A tryptophan on a strand of the target, a YokE-like PH domain-containing protein from Spirochaetota, marked the middle of this binding site. Around it lay a methionine, several phenylalanines and charged loops. Every structure and outcome described here came from prediction, not from laboratory measurement.

Target sequence: MDASVEAFWAGFEKETGEKALCRTMGQYFPSPKDRSDWGLLVLSPSGLRFRKTPSENWFASIFKASSSAVPSRSEDDLVIPYSSINRISLPPKKFLDFLFGTPFCAFTVSYQHDGKEKEARFAADPKSDILARLHASIQAQ

Starting binder sequence: QISAKELLEILREAIKLAEEIIKKASKEEKDGIEELIDSLQSMKNFLKTMPADKEDREFMKRIVKKIIEKLKKLQ

Predicted structure:
């Protein structure tokens, strides 16, 4: 477990070319009414990254791709450079509470991508300091 | 301090419970229960494929316990 965790992060840093300075499990909400994705929220020197949990294969598609069973995850990552972030805002508390009854550290990142403003919504462990570190990283720009 | 194996067992039980409840769910309830099942499956896949440190496992435990409480009220 711990050895496989260390190997994962060494591979992650080699694949992405950046250190994982702060990391926690979290959720990403692709749209306001869509189902959330669980995965890794990572702060690196250049930006925020979300890596989605690999989808479970209910059928034979993974059997067919046994030599490349898991696609490269860096191509599917959401990557938000700190320099592209316009603001961070907090959604209404009730957005997440009604589903679980547990407080989350929820936040929305407004950022520029291809000349268009986009929003990405996240939820993380309220005990994590990832939001405070994200603020600090943006201010250091 | 919950282990990954213990958490996987709780997740499997929660998925099983949610799958039983969705069989009897109304059309209005199905989307919400499907969302819970997808979330539970995603957390299970996270434990199998991604690094879950102690803090992540405790976070998942808090979430899964709340989901199980809600599912049991629907039984």
């Amino acid at each position: 477990m711990d050895a496989s965790v260390e190997a994962f992060w060494a591979g992650f840093e080699k694949e992405t070319g950046e250190k994982a300075l702060c990391r926690t499990m979290g959720q990403y909400f692709p749209s306001p009414k869509d189902r959330s994705d669980w995965g890794l929220l990572v702060l690196s020197p250049s930006g925020l990254r979300f890596r989605k949990t690999p989808s479970e294969n209910w059928f034979a598609s993974i059997f067919k791709a046994s030599s490349s069973a898991v696609p490269s995850r860096s191509e599917d990552d959401l990557v938000i450079p700190y320099s592209s972030i316009n603001r961070i805002s907090l959604p209404p508390k009730k957005f997440l509470d009604f589903l679980f009854g547990t407080p989350f550290c929820a936040f929305t990142v407004s950022y520029q991508h291809d000349g268009k403003e986009k929003e990405a919504r996240f939820a993380a462990d309220p005990k994590s300091d990832i939001l405070a570190r994200l603020h600090a990283s943006i201010q250091a720009q | 301090q919950i282990s990954a194996k213990e958490l996987l067992e709780i997740l499997r039980e929660a998925i099983k419970l949610a799958e039983e409840i969705i069989k009897k769910a109304s059309k209005e309830e199905k989307d919400g229960i499907e969302e819970l099942i997808d979330s539970l499956q995603s957390m299970k896949n996270f434990l199998k494929t991604m690094p879950a440190d102690k803090e992540d496992r405790e976070f998942m435990k808090r979430i899964v316990k709340k989901i199980i409480e809600k599912l049991k009220k629907l039984q």

The 75-residue minibinder began with its second and third helices flanking that tryptophan, the target's Trp38, while the loop between them reached the target's Phe8 and Leu40. Each design was made from, and compared with, the best one so far, called the reference.

## Design 1: position 43

Mutating methionine 43 to phenylalanine was predicted to strengthen binding. On the binder's second helix, the methionine had touched only the target's Trp38, whereas the ring also reached Met25. A broad, rigid side chain probably covered this nonpolar surface more fully. This design became the reference.

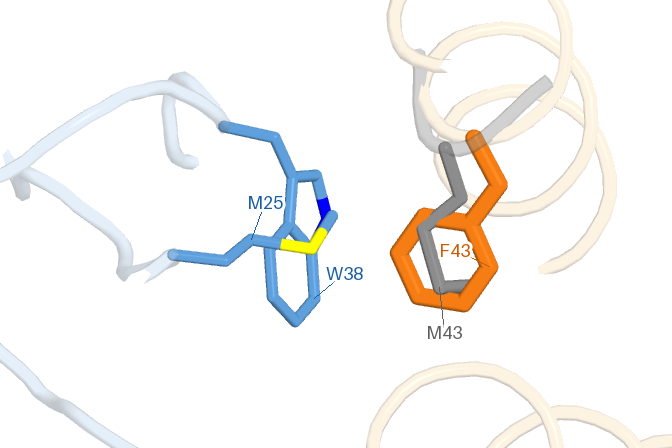
Methionine 43 (gray) to phenylalanine (orange), with the target's Met25 and Trp38 (blue). These views use one predicted model apiece and draw its polar contacts as dashes; the description keeps to bonds found in a majority of the models.

## Design 2: position 50

Changing methionine 50 to phenylalanine came out ahead in the prediction. This binder loop residue kept its contacts with the target's Phe8, Leu40 and Arg51 and added Lys52 and Thr53. The ring may have filled more of the space between them, and it was carried forward.

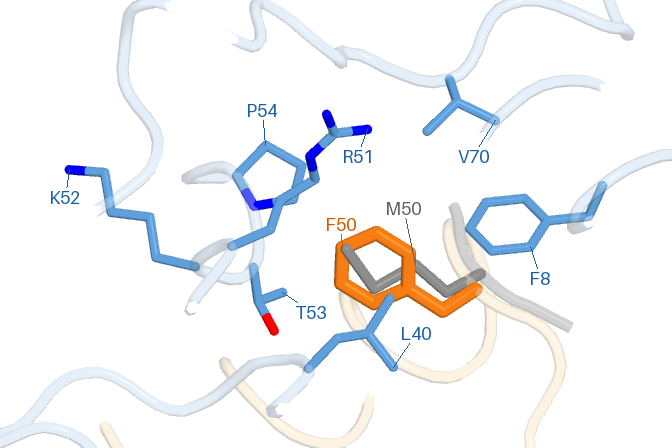
Methionine 50 to phenylalanine, among the target's Phe8, Leu40, Arg51, Lys52 and Thr53.

## Design 3: position 50

Phenylalanine 50 to tyrosine was predicted to be neutral. The ring stayed against the target's Phe8, Leu40 and Thr53, lost Arg51, and formed a hydrogen bond to the backbone of Lys52. A polar group must shed water to make such a bond, which may explain the absence of a gain. Phenylalanine stayed.

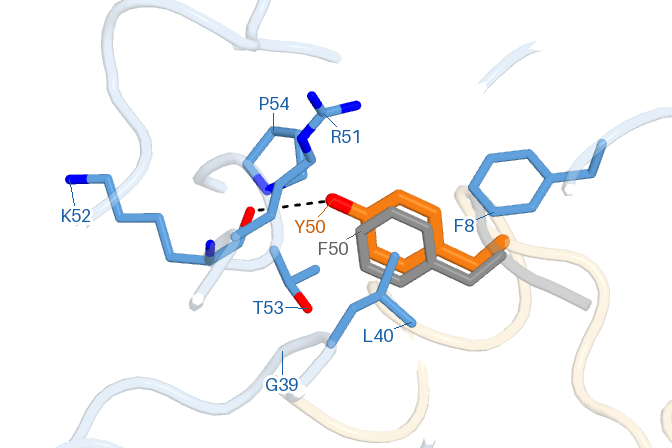
Phenylalanine 50 to tyrosine, near the target's Phe8, Leu40, Lys52 and Thr53.

## Design 4: positions 31, 43, 51 and 63

Aspartate 31 to glutamate, phenylalanine 43 to tyrosine, proline 51 to phenylalanine and isoleucine 63 to methionine were together predicted to weaken binding greatly. The binder could not be placed reliably, leaving no new contacts to interpret. Its Pro51 had rested against the target's Val5 and Phe8, and its Phe43 and Ile63 against Trp38. Any of these fits might have been disturbed, and the set was discarded.

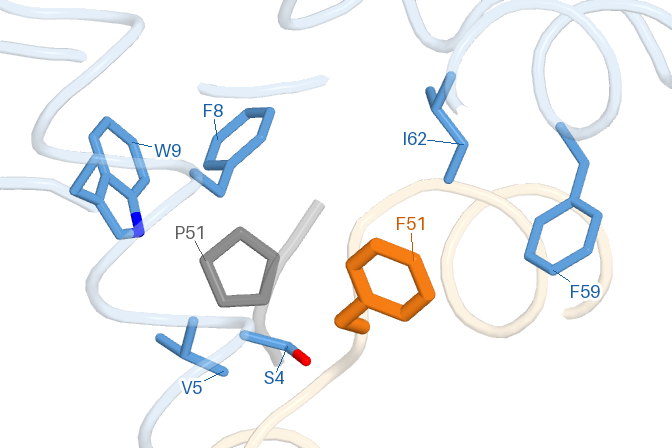
Proline 51 to phenylalanine, beside the target's Val5, Phe8 and Trp9.

## Design 5: position 63

Isoleucine 63 to valine left predicted binding about the same. From the binder's third helix, the shorter side chain still met the target's Trp38 and Phe104 but no longer Phe100. A branched nonpolar group apparently sufficed even when one carbon smaller. The reference kept isoleucine.

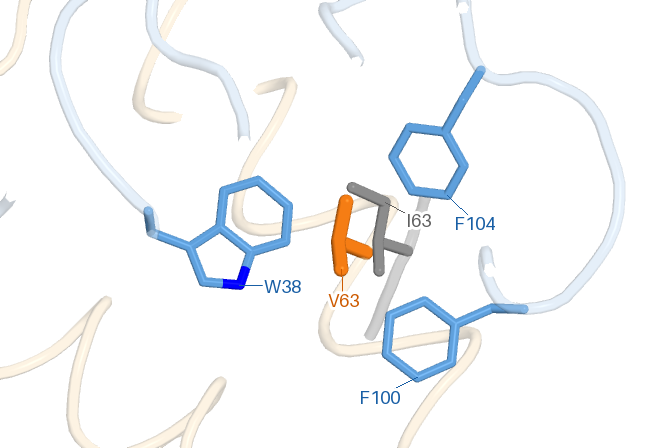
Isoleucine 63 to valine, with the target's Trp38, Phe100 and Phe104.

## Design 6: position 62

The prediction was indifferent to mutating arginine 62 to glutamine. The arginine, on the binder's third helix, had formed a salt bridge with the target's Asp125 while lying near the positive Lys127. Glutamine made no lasting contact, so attraction and repulsion may have been lost together. Arginine was retained.

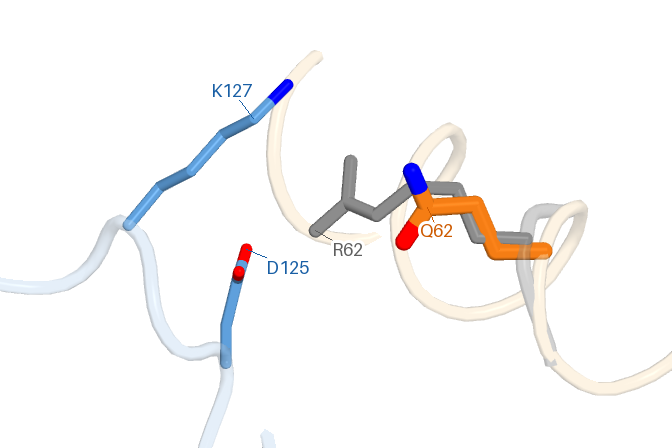
Arginine 62 to glutamine, near the target's Asp125 and Lys127.

## Design 7: positions 36, 46, 50 and 59

With leucine 36 to glycine, phenylalanine 46 to tryptophan, phenylalanine 50 to valine and phenylalanine 59 to histidine, the design was predicted to bind far worse. No dependable arrangement of the complex emerged. The binder's phenylalanines had covered much of the site, including the target's Phe8, Met25, Trp38 and Leu40, and glycine can destabilize a helix. The causes could not be separated, and nothing was kept.

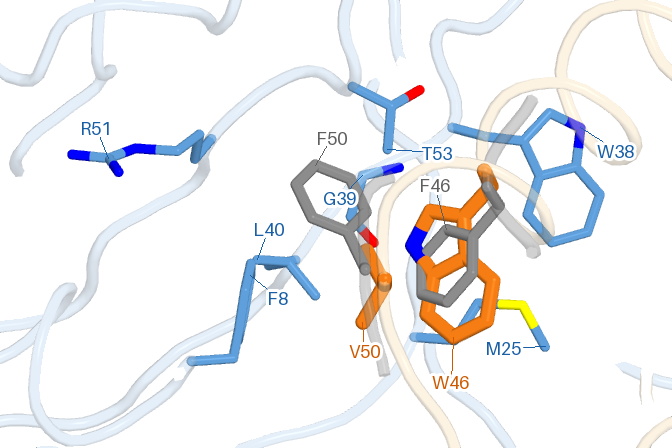
Phenylalanine 46 to tryptophan and phenylalanine 50 to valine, near the target's Phe8, Met25 and Leu40.

## Design 8: positions 10, 43, 50 and 63

Isoleucine 10 to leucine, phenylalanine 43 to methionine, phenylalanine 50 to methionine and isoleucine 63 to valine came out behind in the prediction. The binder's Met43 lost the target's Met25, and its Met50 lost Phe8, Lys52 and Thr53. Position 10 made no steady contact, and the valine had been neutral alone, so undoing the earlier aromatic gains was the likeliest cause. The reference stood.

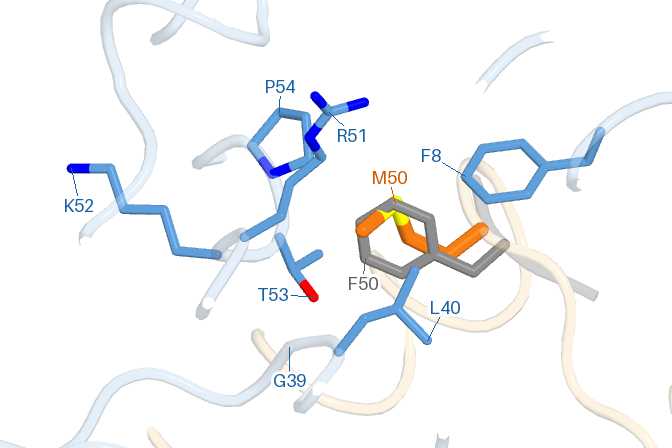
Phenylalanine 50 to methionine, among the target's Phe8, Leu40, Arg51, Lys52 and Thr53.

## Design 9: position 62

Arginine 62 to histidine was computed to be neutral. Histidine gave up the contacts with the target's Asp125 and Lys127 and only grazed Thr102. As with glutamine, this suggested that the salt bridge offered little net benefit. The mutation was not adopted.

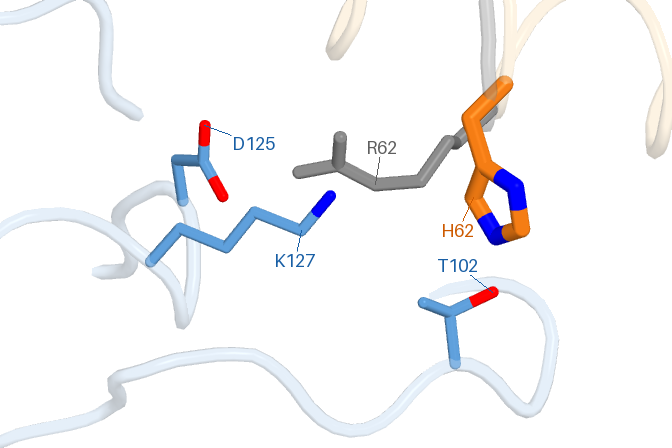
Arginine 62 to histidine, with the target's Thr102, Asp125 and Lys127.

## Design 10: position 35

Glutamate 35 to alanine was predicted to be strongly deleterious. Both side chains touched the target's Arg35 from the second helix, but with alanine the binder shifted. Its Glu34 lost a salt bridge to Arg35, its Ser39 a hydrogen bond to Trp38, and its Phe43 the contact with Met25. The negative charge may have helped position the helix, although the local contact alone did not explain so large an effect. Glutamate stayed.

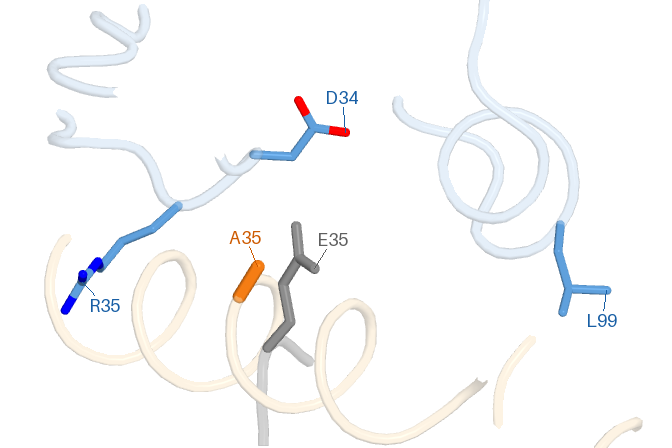
Glutamate 35 to alanine, near the target's Asp34, Arg35 and Leu99.

## Design 11: position 63

Replacing isoleucine 63 with glycine was computed to be highly unfavorable. Contacts with the target's Trp38, Phe100 and Phe104 vanished, and the binder's Ser39, Asp56 and Phe59 also lost interactions. Unlike valine, glycine presumably left these aromatic rings uncovered, and it may have loosened the helix. It was rejected.

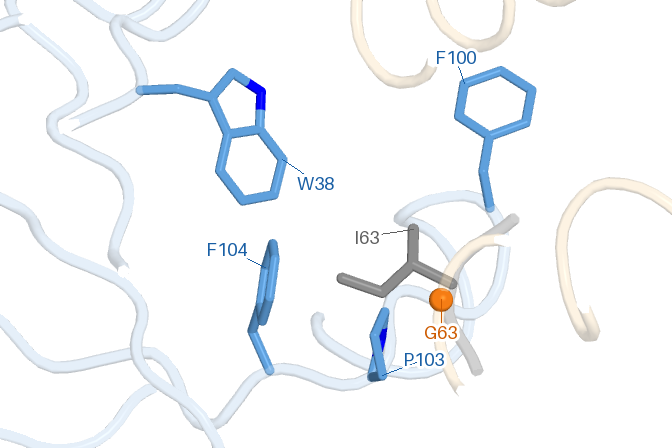
Isoleucine 63 to glycine, with the target's Trp38, Phe100 and Phe104.

## Design 12: positions 31, 35, 43 and 70

Aspartate 31 to asparagine, glutamate 35 to arginine, phenylalanine 43 to tryptophan and lysine 70 to arginine fell far behind in the prediction. The binder's Trp43 still met the target's Met25 and Trp38, and its Arg70 bonded to the backbone of Phe100. However, binder positions 31 and 35 drew away from the target's Arg35, and Glu34 lost its salt bridge there. Making this acidic patch more positive was a plausible but unisolated cause. None of the mutations was carried forward.

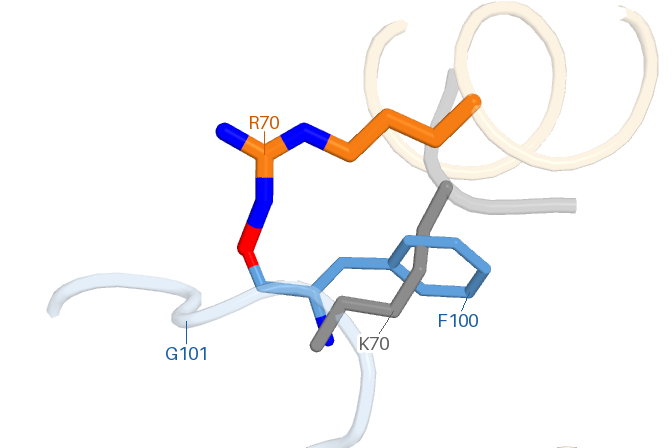
Lysine 70 to arginine, with the old binder overlaid on the new pose, near the target's Phe100 and Gly101.

## Design 13: positions 36, 41, 59 and 70

Leucine 36 to methionine, glutamine 41 to arginine, phenylalanine 59 to tyrosine and lysine 70 to arginine were jointly predicted to be beneficial. The binder's Met36 and Arg70 both settled against the target's Phe100, with the arginine's backbone hydrogen bond there replacing the lysine's to Leu99. Binder Tyr59 kept the target's Met25, Ala124 and Asp125 but lost Trp38 and Phe104, while binder Arg41 made no steady contact. Elsewhere, the binder's Lys44 gained a salt bridge with the target's Glu56.

Fuller coverage of Phe100 may have helped, but no single mutation could be credited. All four entered the new reference.

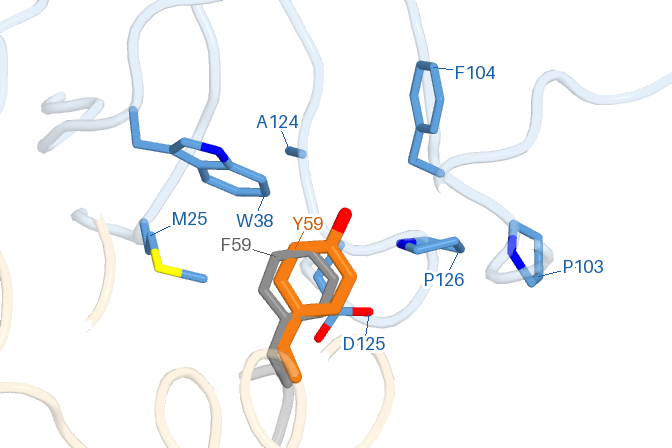
Phenylalanine 59 to tyrosine, among the target's Met25, Trp38, Phe104, Ala124 and Asp125.

## Design 14: position 48

Lysine 48 to methionine made no appreciable difference to predicted binding. The lysine, on the binder's second helix, had merely brushed the target's Phe59, and methionine found no stable partner. The position seemed peripheral, and lysine was kept.

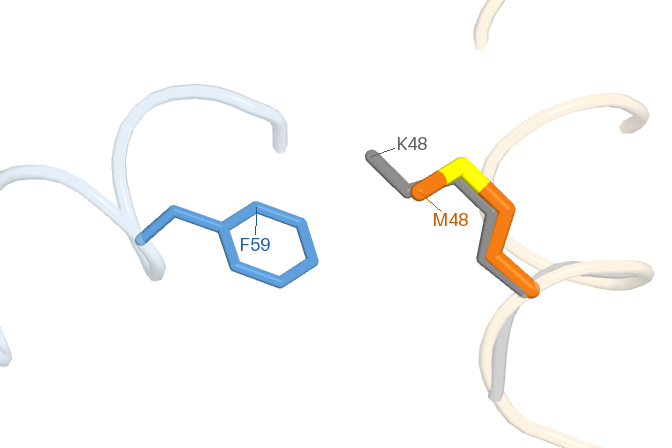
Lysine 48 to methionine, near the target's Phe59.

## Design 15: position 56

Aspartate 56 to isoleucine came out level in the prediction. On the binder's third helix, aspartate had hydrogen-bonded to the target's Thr24 and the backbone of Met25. Isoleucine lay against both without those bonds, so nonpolar contact may have compensated. The reference was unchanged.

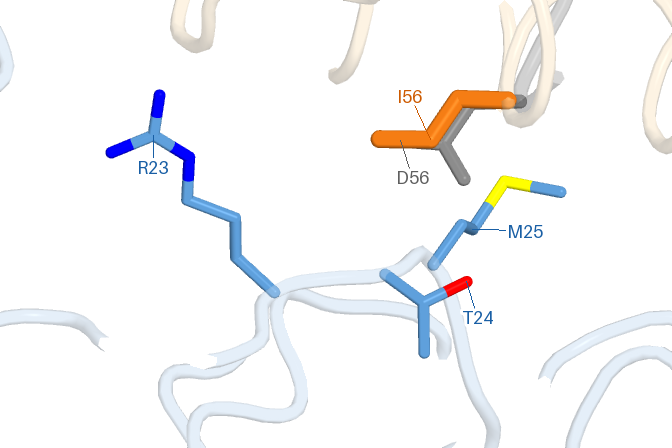
Aspartate 56 to isoleucine, beside the target's Arg23, Thr24 and Met25.

## Design 16: position 46

Phenylalanine 46 to leucine was predicted to weaken binding. This second-helix residue still touched the target's Met25 and Gly39 but no longer reached Leu40. In the binder's adjoining loop, Phe50 lost the target's Arg51 and Thr53, and Pro51 lost Trp9. The ring probably both covered the strand and supported that loop, and it was retained.

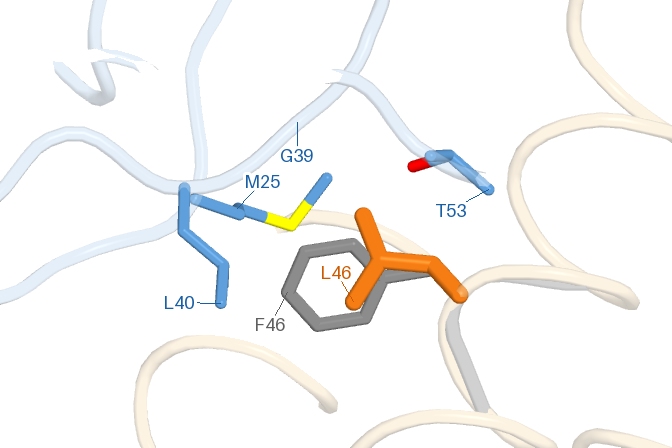
Phenylalanine 46 to leucine, with the target's Met25, Gly39, Leu40 and Thr53.

## What the predictions favored

Design 13 was the best overall, with a confidently modelled interface and far better predicted binding than the start. It carried Met36, Arg41, Phe43, Phe50, Tyr59 and Arg70.

Final binder sequence: QISAKELLEILREAIKLAEEIIKKASKEEKDGIEEMIDSLRSFKNFLKTFPADKEDREYMKRIVKKIIERLKKLQ

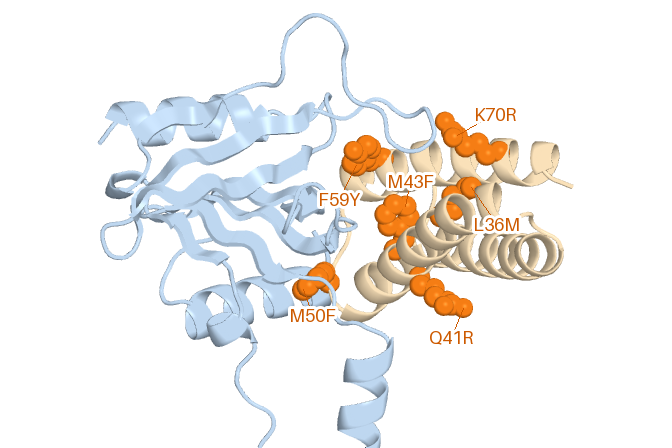
The final complex, with the target pale blue, the binder pale orange and side chains differing from the start as orange spheres.

The predictions favored aromatic cover for this target's nonpolar surface: phenylalanine at binder position 43 over the target's Met25 and Trp38, phenylalanine at 46 over Gly39 and Leu40, and phenylalanine or tyrosine at 50 beside Phe8. They also favored isoleucine or valine at binder position 63, against the target's Trp38, and glutamate at 35, facing its Arg35. Binder Met36, Arg41, Tyr59 and Arg70 were supported only as a group, while positions 48, 56 and 62 tolerated the substitutions tried.

The changes to avoid, by these predictions, were trading the rings at binder positions 43 and 50 for methionine, shrinking 46 to leucine, stripping the side chain from 63, and removing the acidic group at 35.